# Replacements in a minibinder against a Streptomyces protein

The starting design is a helical minibinder of 78 residues, and the modelling finds no reliable way to seat it on its target, a PH domain-containing protein from Streptomyces.

Starting design: SIDEDLLIAFISAVLAIIVSAVESNDVEGGERRIRAAYRAFRRAVPPEDKDDAERVLRAALRLLRKIVRHFERLRRRQ

Target: MDDKDERRQWLMEVHAERDRLLPLRSEATRTTIGMLRGNAAHASQPDLVPYLNLTYLMAVKEGRGEDELMAFALSLANWAVSAVVDLAQHTNRTVEQVLDSYETAIMAAAEAEAEADEEDRADQADEEQP

The predicted pose of the binder on its target:
């Protein structure tokens, strides 16, 4: 079997896996809404949110199984796309413009963190302890 | 596998209990409250799903302890 046949076989297996997960989509959507509502209910505790999201994911894995967890991850991705599309429409931008603005903000945050780290190193070099 | 609406309801209670236990630094009270919520959840789950329900309980208790301990350490550094 040559490399093209291996790639075709792999793609067929991926599509079969996706088709197996499709019937779980409605339930995964309800789980997604439940998670987002939990985040909104605890928005005043932003430091806790990643841990609450982890608790949600682990409970789904243990209570529903790996297929439901995968369907839930796909649902979260679809909701993220929908939210970006809605934001683009609300702000009269294309989806690519919204994504470019996120990438620019990420790059700006990374540059600011690198500058803070350099300042911390310089301050540590000046402040020696005996 | 466990009915989706039952699972979502139990998870919502667990999240609220974890938040309260972090705020009060009370892991034992959080464990008591999660086990209390679990009794209603377990009654609603059919017999074929009770092993799954117990796995959810064990995961919830494990995460409660880790999360409360983590935030206790952060507060002590202030």
């Amino acid at each position: 079997m040559d490399d093209k046949d291996e790639r075709r076989q792999w793609l067929m297996e991926v599509h079969a896996e996706r088709d197996r997960l499709l019937p779980l989509r409605s339930e995964a959507t309800r789980t997604t809404i439940g998670m987002l509502r939990g985040n909104a209910a605890h928005a005043s505790q932003p430091d806790l949110v990643p841990y609450l999201n982890l608790t949600y994911l682990m409970a789904v894995k243990e209570g529903r199984g790996e297929d439901e967890l995968m369907a839930f991850a796909l649902s979260l991705a679809n909701w993220a796309v929908s939210a970006v599309v809605d934001l683009a429409q609300h702000t009269n931008r294309t989806v690519e413009q919204v994504l470019d603005s996120y990438e620019t903000a990420i790059m700006a945050a990374a540059e600011a963190e690198a500058e803070a780290d350099e300042e911390d190193r310089a301050d540590q070099a000046d402040e020696e302890q005996p | 596998s466990i009915d989706e609406d039952l699972l979502i309801a139990f998870i919502s209670a667990v999240l609220a209990i974890i938040v309260s236990a972090v705020e009060s630094n009370d892991v034992e009270g959080g464990e008591r409250r999660i086990r209390a919520a679990y009794r209603a959840f377990r009654r609603a789950v059919p017999p074929e799903d009770k092993d799954d329900a117990e796995r959810v309980l064990r995961a919830a208790l494990r995460l409660l302890r880790k999360i409360v301990r983590h935030f206790e350490r952060l507060r002590r550094r202030q």

Every structure and binding effect here is computed rather than measured. Each round makes its replacements in the running best binder, which at first is the starting design.

## Round 1: I to K at position 8, I to L at position 11, E to I at position 23

All three residues lie in the binder's first helix, without dependable contacts. Should we expect these replacements to boost binding?

Result: No, a decline is predicted, and the starting design stays. The pose remains uncertain, so contacts cannot explain why.

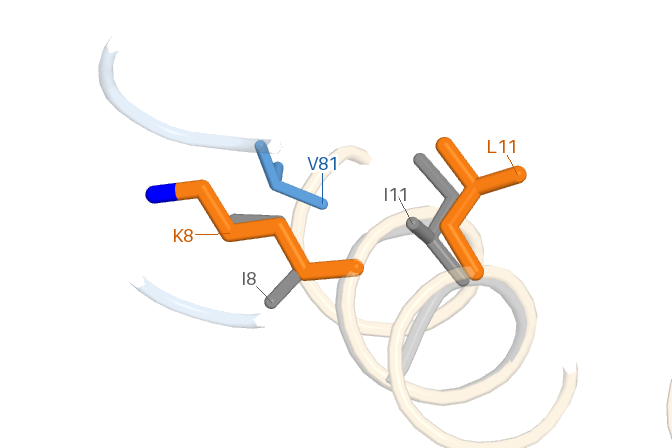
Positions 8 (I to K) and 11 (I to L) near target V81, with the old binder laid onto the new pose, old side chains gray, new ones orange and the target blue. In every panel, a dashed line is a polar contact in that particular model; a bond that most other predictions lack is treated as absent in the text.

## Round 2: V to I at position 19

Binder V19, also in the first helix, has no established partner. Is isoleucine here good or bad news for binding?

Result: Bad news, by prediction, so valine stays. Extra bulk may be unwelcome, but without a settled pose that is a guess.

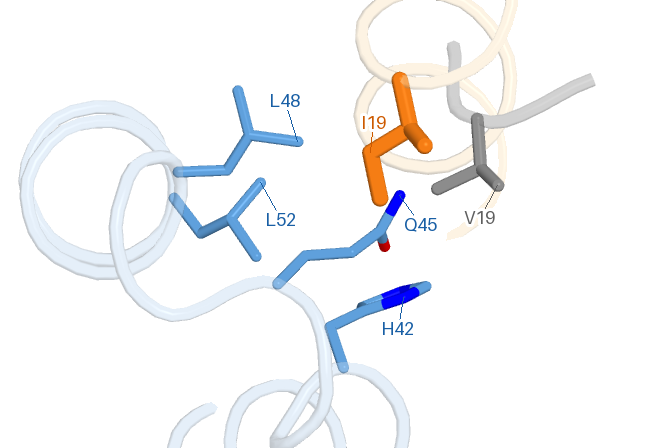
V to I at position 19, with target H42, Q45, L48 and L52.

## Round 3: L to Q at position 15

Binder L15 is a hydrophobic first-helix residue whose contacts are likewise uncertain. Is the glutamine variant a stronger binder than the running best?

Result: Yes, it is predicted to be far stronger, and it becomes the running best. The binder now has a defined pose, with Q15 resting against target L52 and hydrogen bonding to its backbone. Leucine's side chain cannot make this directional bond, which plausibly fixes the helix in place.

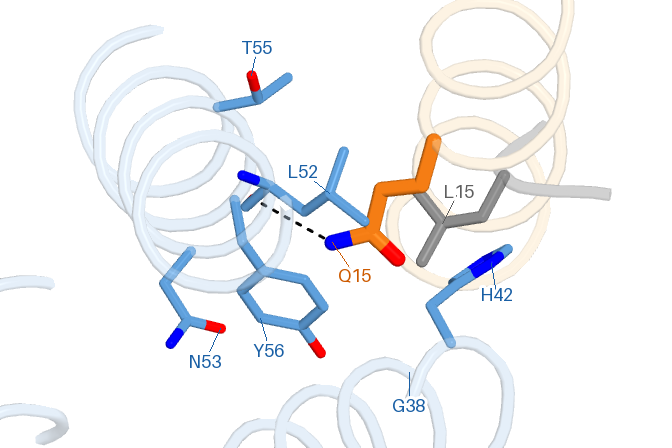
L to Q at position 15, with target L52, N53, T55 and Y56.

## Round 4: H to F at position 70

Binder H70, in the third helix, lies against target Y51 and hydrogen bonds to it. Does the phenylalanine variant hold the target more tightly?

Result: Seemingly not; its modelled grip is similar, and histidine stays. F70 keeps the ring contact without the bond. Elsewhere, binder E4 reaches target E27, while target T55 gains contact with binder I11 and a bond to Q15 but loses I18. These changes may offset one another.

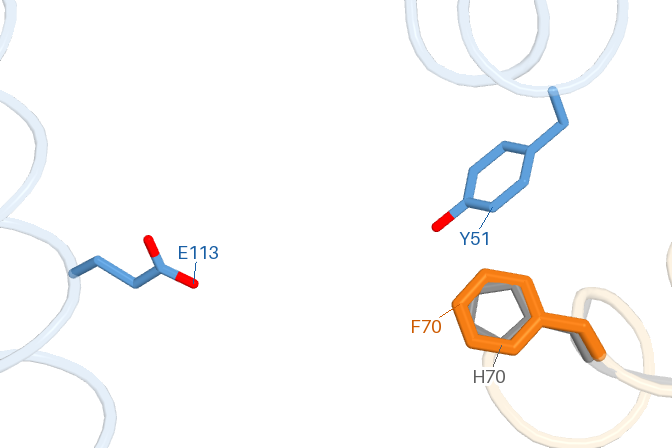
H to F at position 70, with target Y51 and E113.

## Round 5: V to A at position 19

In the running best, binder V19 sits against target H42, L48 and L52. Is alanine a favourable change for binding?

Result: Yes, it is predicted to be favourable and is carried forward. A19 only grazes target H42, Q45 and L48. Binder I11 now meets target T55, and Q15 bonds to T55 and touches Y56, although binder I18, V22 and E23 lose contacts. A smaller side chain probably lets the helix settle around Q15, which also fits isoleucine's earlier decline.

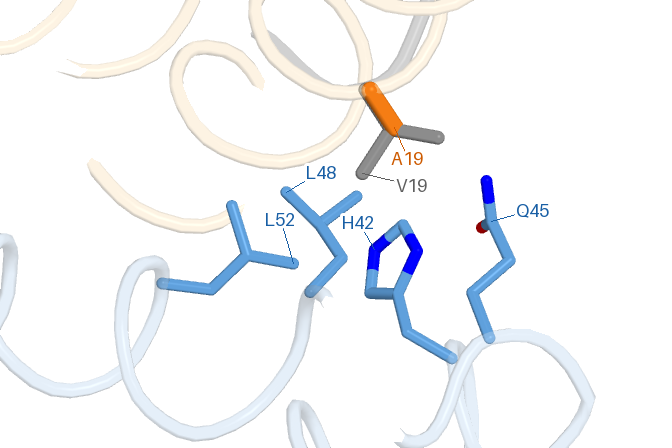
V to A at position 19, with target H42, Q45, L48 and L52.

## Round 6: D to Q at position 3, Q to R at position 15, L to Q at position 63

Binder D3, in a loop, brushes target R64. Q15 bonds to target L52 and T55, and third-helix L63 rests on target L54, T55 and M58. Gain, loss, or wash?

Result: A large predicted loss, so none is kept. R15 retains the backbone bond but trades target T55 for N39. Q63 scarcely touches the target, and Q3 has no lasting contact. Losing both the T55 bond and leucine's hydrophobic fit is a likely cause, though their shares cannot be separated.

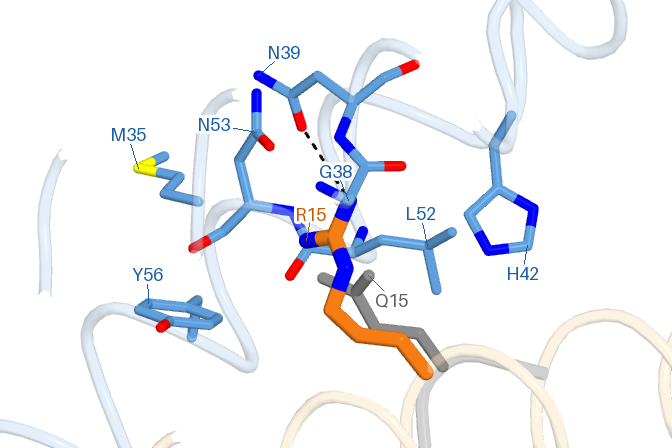
Q to R at position 15, with target G38, N39, L52 and Y56.

## Round 7: I to F at position 8, D to L at position 52, A to I at position 59

Binder I8 lies against target R30 and T31. In the third helix, binder D52 skims target E62 and G63, and binder A59 touches target M58. Should we expect a boost?

Result: No, expect a steep decline; the running best stands. F8 meets target T31 and Y56, I59 adds target E62, and binder L52 stays peripheral. Binder L7 loses target A59, while the I11 contact and Q15 bond with target T55 disappear. The larger side chains may prop the interface open.

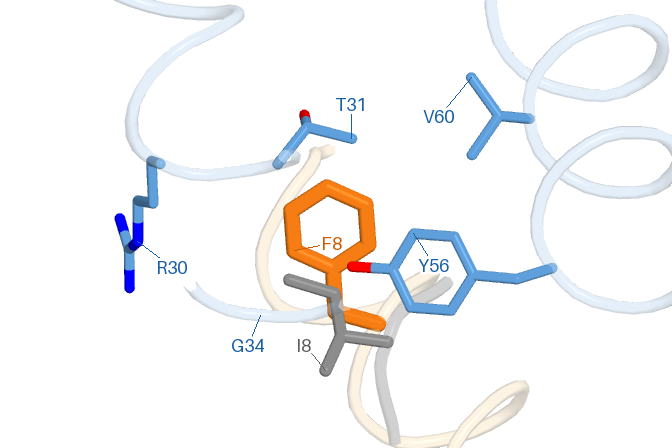
I to F at position 8, with target R30, T31 and Y56.

## Round 8: D to Q at position 5, Q to S at position 15, F to M at position 71

Binder D5, in the first helix, forms a salt bridge with target R30, and Q15 bonds to target L52 and T55. Third-helix F71 covers target D47, L48 and Y51. Is this set good or bad news?

Result: Very bad news for predicted binding, and it is discarded. Neutral Q5 loses the salt bridge, and S15 bonds to target T55 but no longer reaches L52. M71 keeps the same partners. The lost polar links are plausible causes, despite a new bond from binder S12 to target Y56.

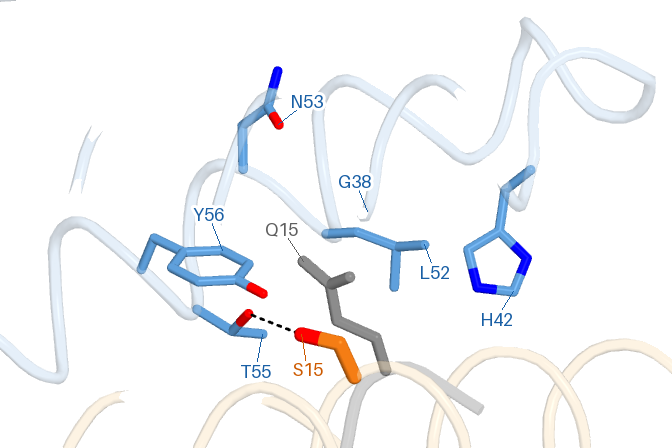
Q to S at position 15, with target L52, T55 and Y56.

## Round 9: E to R at position 23

Binder E23, in the first helix, now has no persistent target contact. Is the arginine variant stronger than the running best?

Result: No, it is computed to be equivalent and is not adopted. R23 hydrogen bonds to target Q45, but a bond at the interface's edge probably competes with water and adds little.

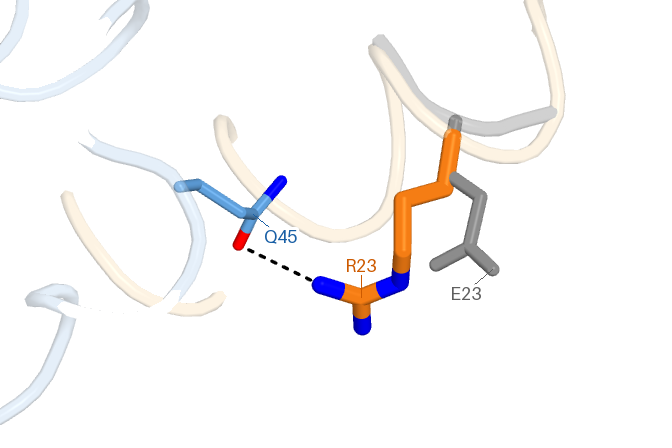
E to R at position 23, with target Q45.

## Round 10: D to L at position 52, R to N at position 55, R to Y at position 77

In the third helix, binder R55 holds target E62 through a salt bridge and a bond to its backbone. D52 just reaches target E62 and G63, and R77 grazes target D120. Does this variant hold on more tightly?

Result: Seemingly not; its modelled grip loosens, and it is dropped. N55 touches target E62 without either link, binder L52 remains marginal, and Y77 has no regular partner. Binder L7, I8 and I11 also lose contacts. The missing charge pair is a reasonable suspect.

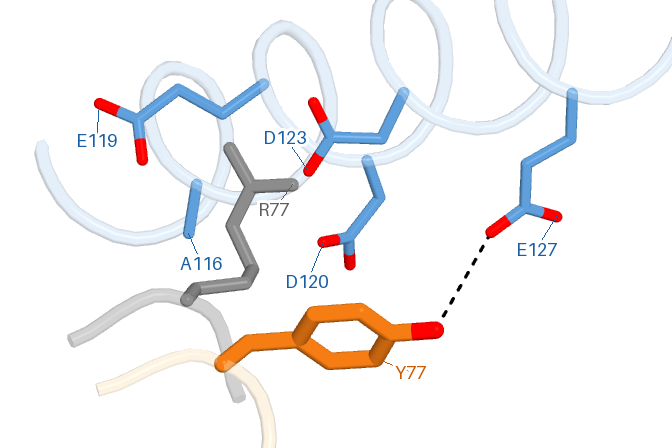
R to Y at position 77, with target E119, D120 and D123.

## Round 11: E to K at position 4, A to G at position 16, R to E at position 73

In the first helix, binder E4 touches target R30 and bonds to T31, while A16 brushes target H42. Third-helix R73 has no stable contact. Is this change favourable?

Result: No, the prediction is unfavourable, and the running best stays. K4 forms salt bridges with target E27 and E68 but approaches positive R64. Contacts at positions 16 and 73 are unchanged, while binder I2, L7 and I8 lose some. Charge repulsion, or glycine's tendency to loosen helices, may outweigh the new bridges.

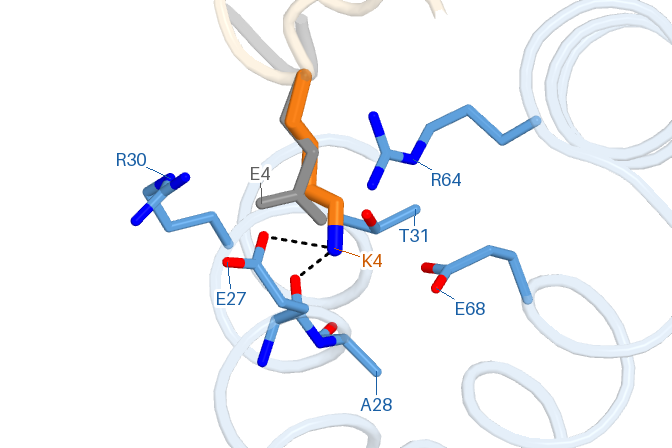
E to K at position 4, with target E27, R64 and E68.

## Round 12: L to I at position 6

Binder L6 sits in the first helix without consistently touching the target. Is isoleucine a gain, a loss, or a wash?

Result: A predicted wash, so leucine stays. I6 finds no partner either, so the interface probably does not feel the swap.

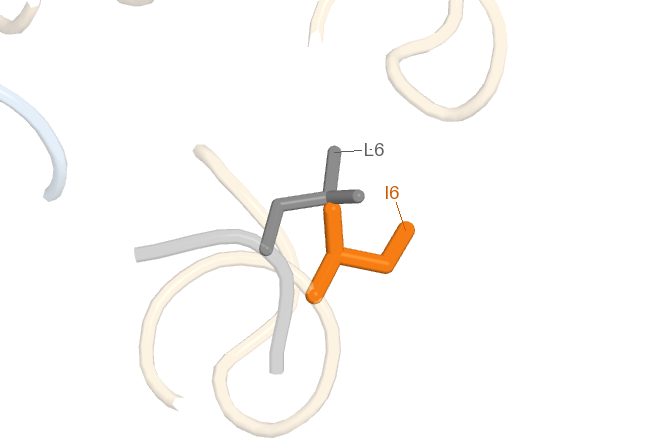
L to I at position 6, with no target residue near enough to draw.

## Round 13: A to L at position 59

Binder A59 sets its small side chain against target M58. Should we expect leucine to boost binding?

Result: No, expect a decline; leucine is not kept. L59 reaches target M58 and A59, but binder L7, I8 and I11 lose target A59, T31 and T55, respectively. Binder E4 also nears the like charge of target E68. Leucine seems long enough to displace the first helix.

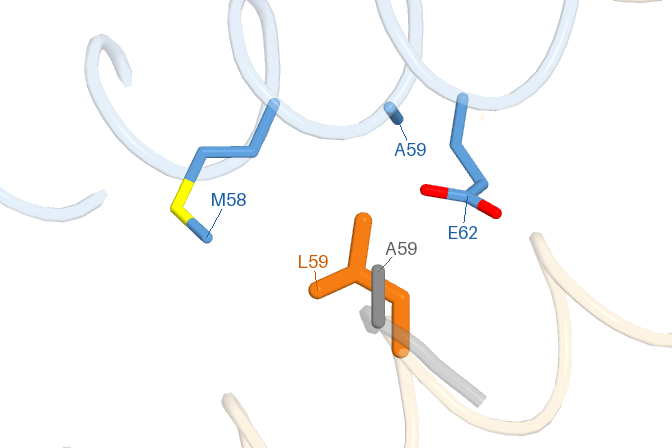
A to L at position 59, with target M58, A59 and E62.

## Round 14: E to V at position 4, A to V at position 59, A to L at position 60

Binder E4 contacts target R30 and T31. In the third helix, binder A59 rests on target M58, which binder A60 only skims. Is this set good or bad news?

Result: Good news for predicted binding, and all three enter the running best. V4 lies against target E27 and R64, V59 against target M58 and E62, and L60 against target T55. Binder L7 also gains target V60. The added hydrophobic surface appears to fill space without crowding, though no single replacement can take the credit.

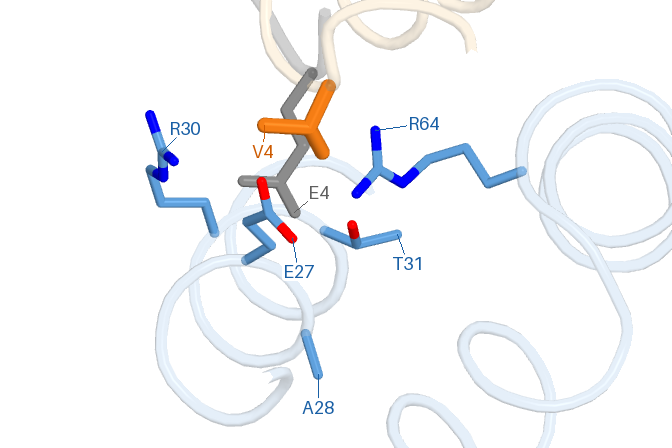
E to V at position 4, with target E27, R30, T31 and R64.

## Round 15: V to T at position 59, I to F at position 67, R to D at position 77

Along the third helix, binder V59 touches target M58 and E62, I67 touches target Y51, and R77 has no regular partner. Is this variant stronger than the running best?

Result: No, it is predicted to be equivalent and is set aside. T59 keeps only target M58, F67 adds target L54, and D77 stays free. Binder Q15 also fits less snugly against target T55. Small gains and losses may cancel.

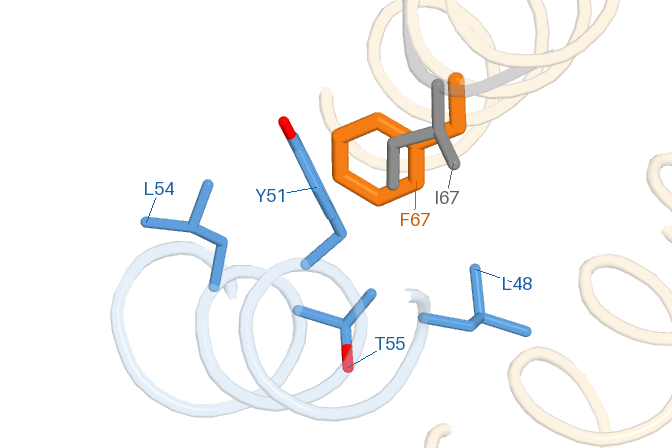
I to F at position 67, with target Y51 and L54.

## Round 16: D to E at position 52

Binder D52 makes only glancing contact with target E62 and G63. Does the glutamate variant hold on more tightly?

Result: Seemingly not; its computed grip is similar, and aspartate stays. E52 has the same charge and the same faint contacts, which probably explains the tie.

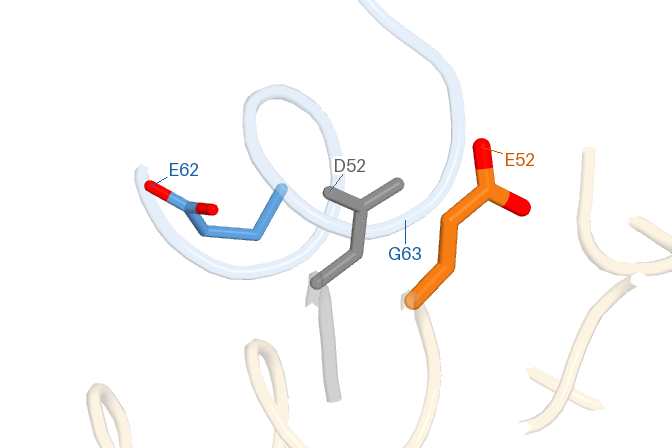
D to E at position 52, with target E62 and G63.

## Round 17: L to G at position 74

Binder L74, late in the third helix, makes no sustained target contact. Is glycine a favourable change?

Result: The prediction is neutral, and leucine stays. G74 also has no partner, and flexibility so near the chain's end may cost little.

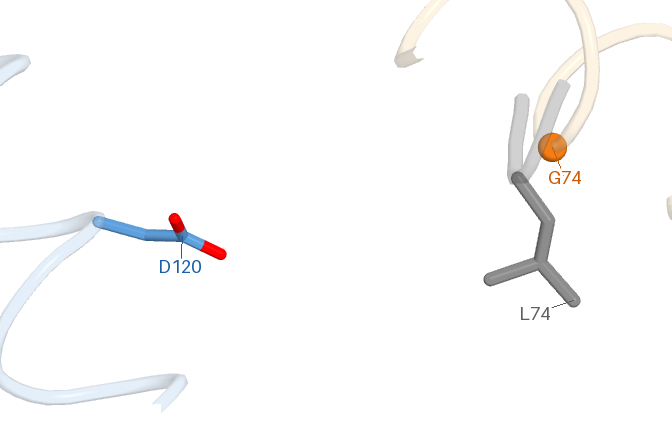
L to G at position 74, with target D120.

## Round 18: I to H at position 2, D to N at position 5, V to A at position 56

Binder I2, in the opening loop, lies against target G63 and uses its backbone to bond to G63 and R64. D5 pairs with target R30, and third-helix V56 touches target A59 and E62. Gain, loss, or wash?

Result: A large predicted loss, so none is kept. H2 lets go, N5 loses the salt bridge, and A56 retains only target E62. Binder S1 and L7 lose contacts too. This end of the interface seems to come loose, and any of the three may contribute.

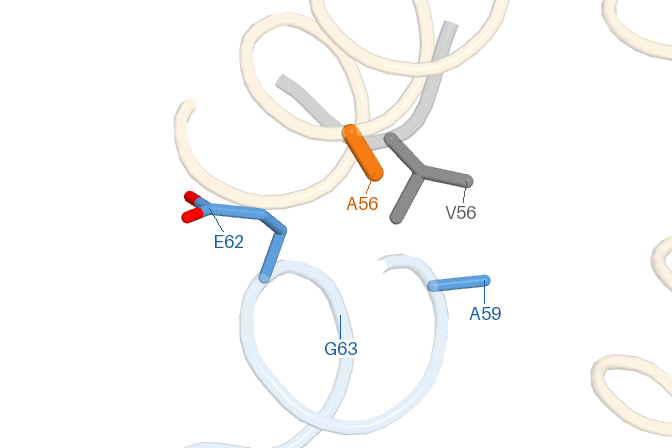
V to A at position 56, with target A59, E62 and G63.

## Round 19: R to K at position 73

Binder R73, in the third helix, has no lasting partner on the target. Should we expect lysine to boost binding?

Result: No, expect no change; arginine stays. K73 keeps the charge and is equally unengaged, so it probably leaves the interface undisturbed.

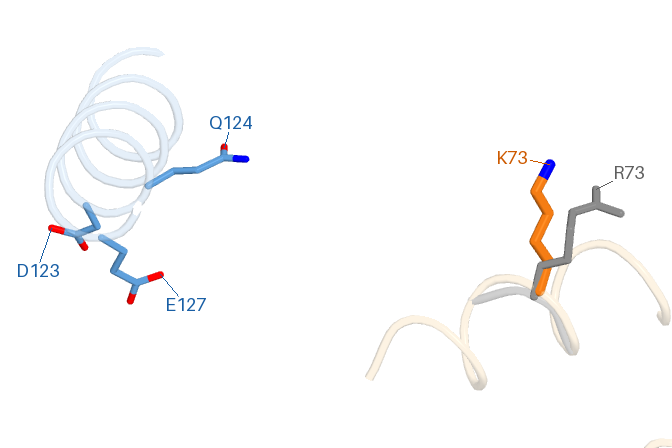
R to K at position 73, with target D123, Q124 and E127.

## The final design

The overall best is the round 14 design, which has a confidently modelled interface and is predicted to bind far better than the start. It carries E to V at position 4, L to Q at position 15, V to A at position 19, A to V at position 59 and A to L at position 60.

Final design: SIDVDLLIAFISAVQAIIASAVESNDVEGGERRIRAAYRAFRRAVPPEDKDDAERVLRVLLRLLRKIVRHFERLRRRQ

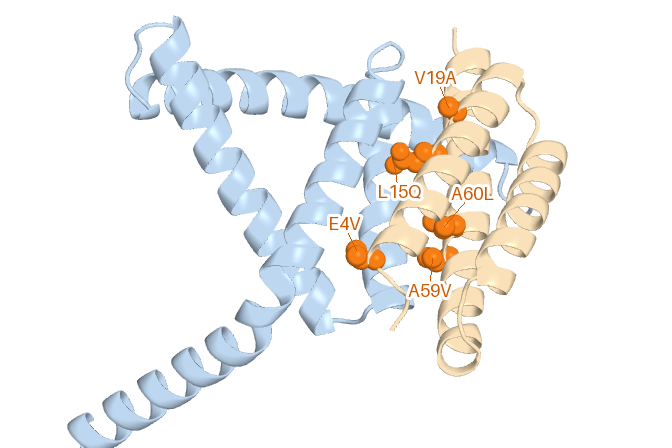
The final complex, with the target pale blue, the binder pale orange and side chains that differ from the start as orange spheres.

## What this target wants from a binder

The predictions favour two binder helices laid along the target's surface from Y51 to R64. The clearest preference is glutamine at binder position 15, whose amide reaches both the backbone of target L52 and T55. Leucine fares far worse, as do combinations containing arginine or serine. Nearby, position 19 favours a small residue such as alanine.

Around this polar anchor, the models favour a hydrophobic face. Binder L7, I8, I11 and I18 supply it from the first helix, and V56, V59, L60 and L63 from the third, while I67, H70 and F71 surround target Y51. Binder V4, V59 and L60 are supported as a set. Bulk calls for care: leucine at position 59 lowers predicted binding, and every variant that parts binder L7 from target A59 fares worse.

The predictions also favour keeping an acid at position 5 for target R30, a base at position 55 for target E62, and binder I2 against target G63, although this evidence comes from combined replacements. On similar evidence, avoid a polar residue at position 63 or an aromatic one at position 8. Single replacements at binder positions 6, 23, 52, 73 and 74, which have little contact with the target, bring no predicted benefit.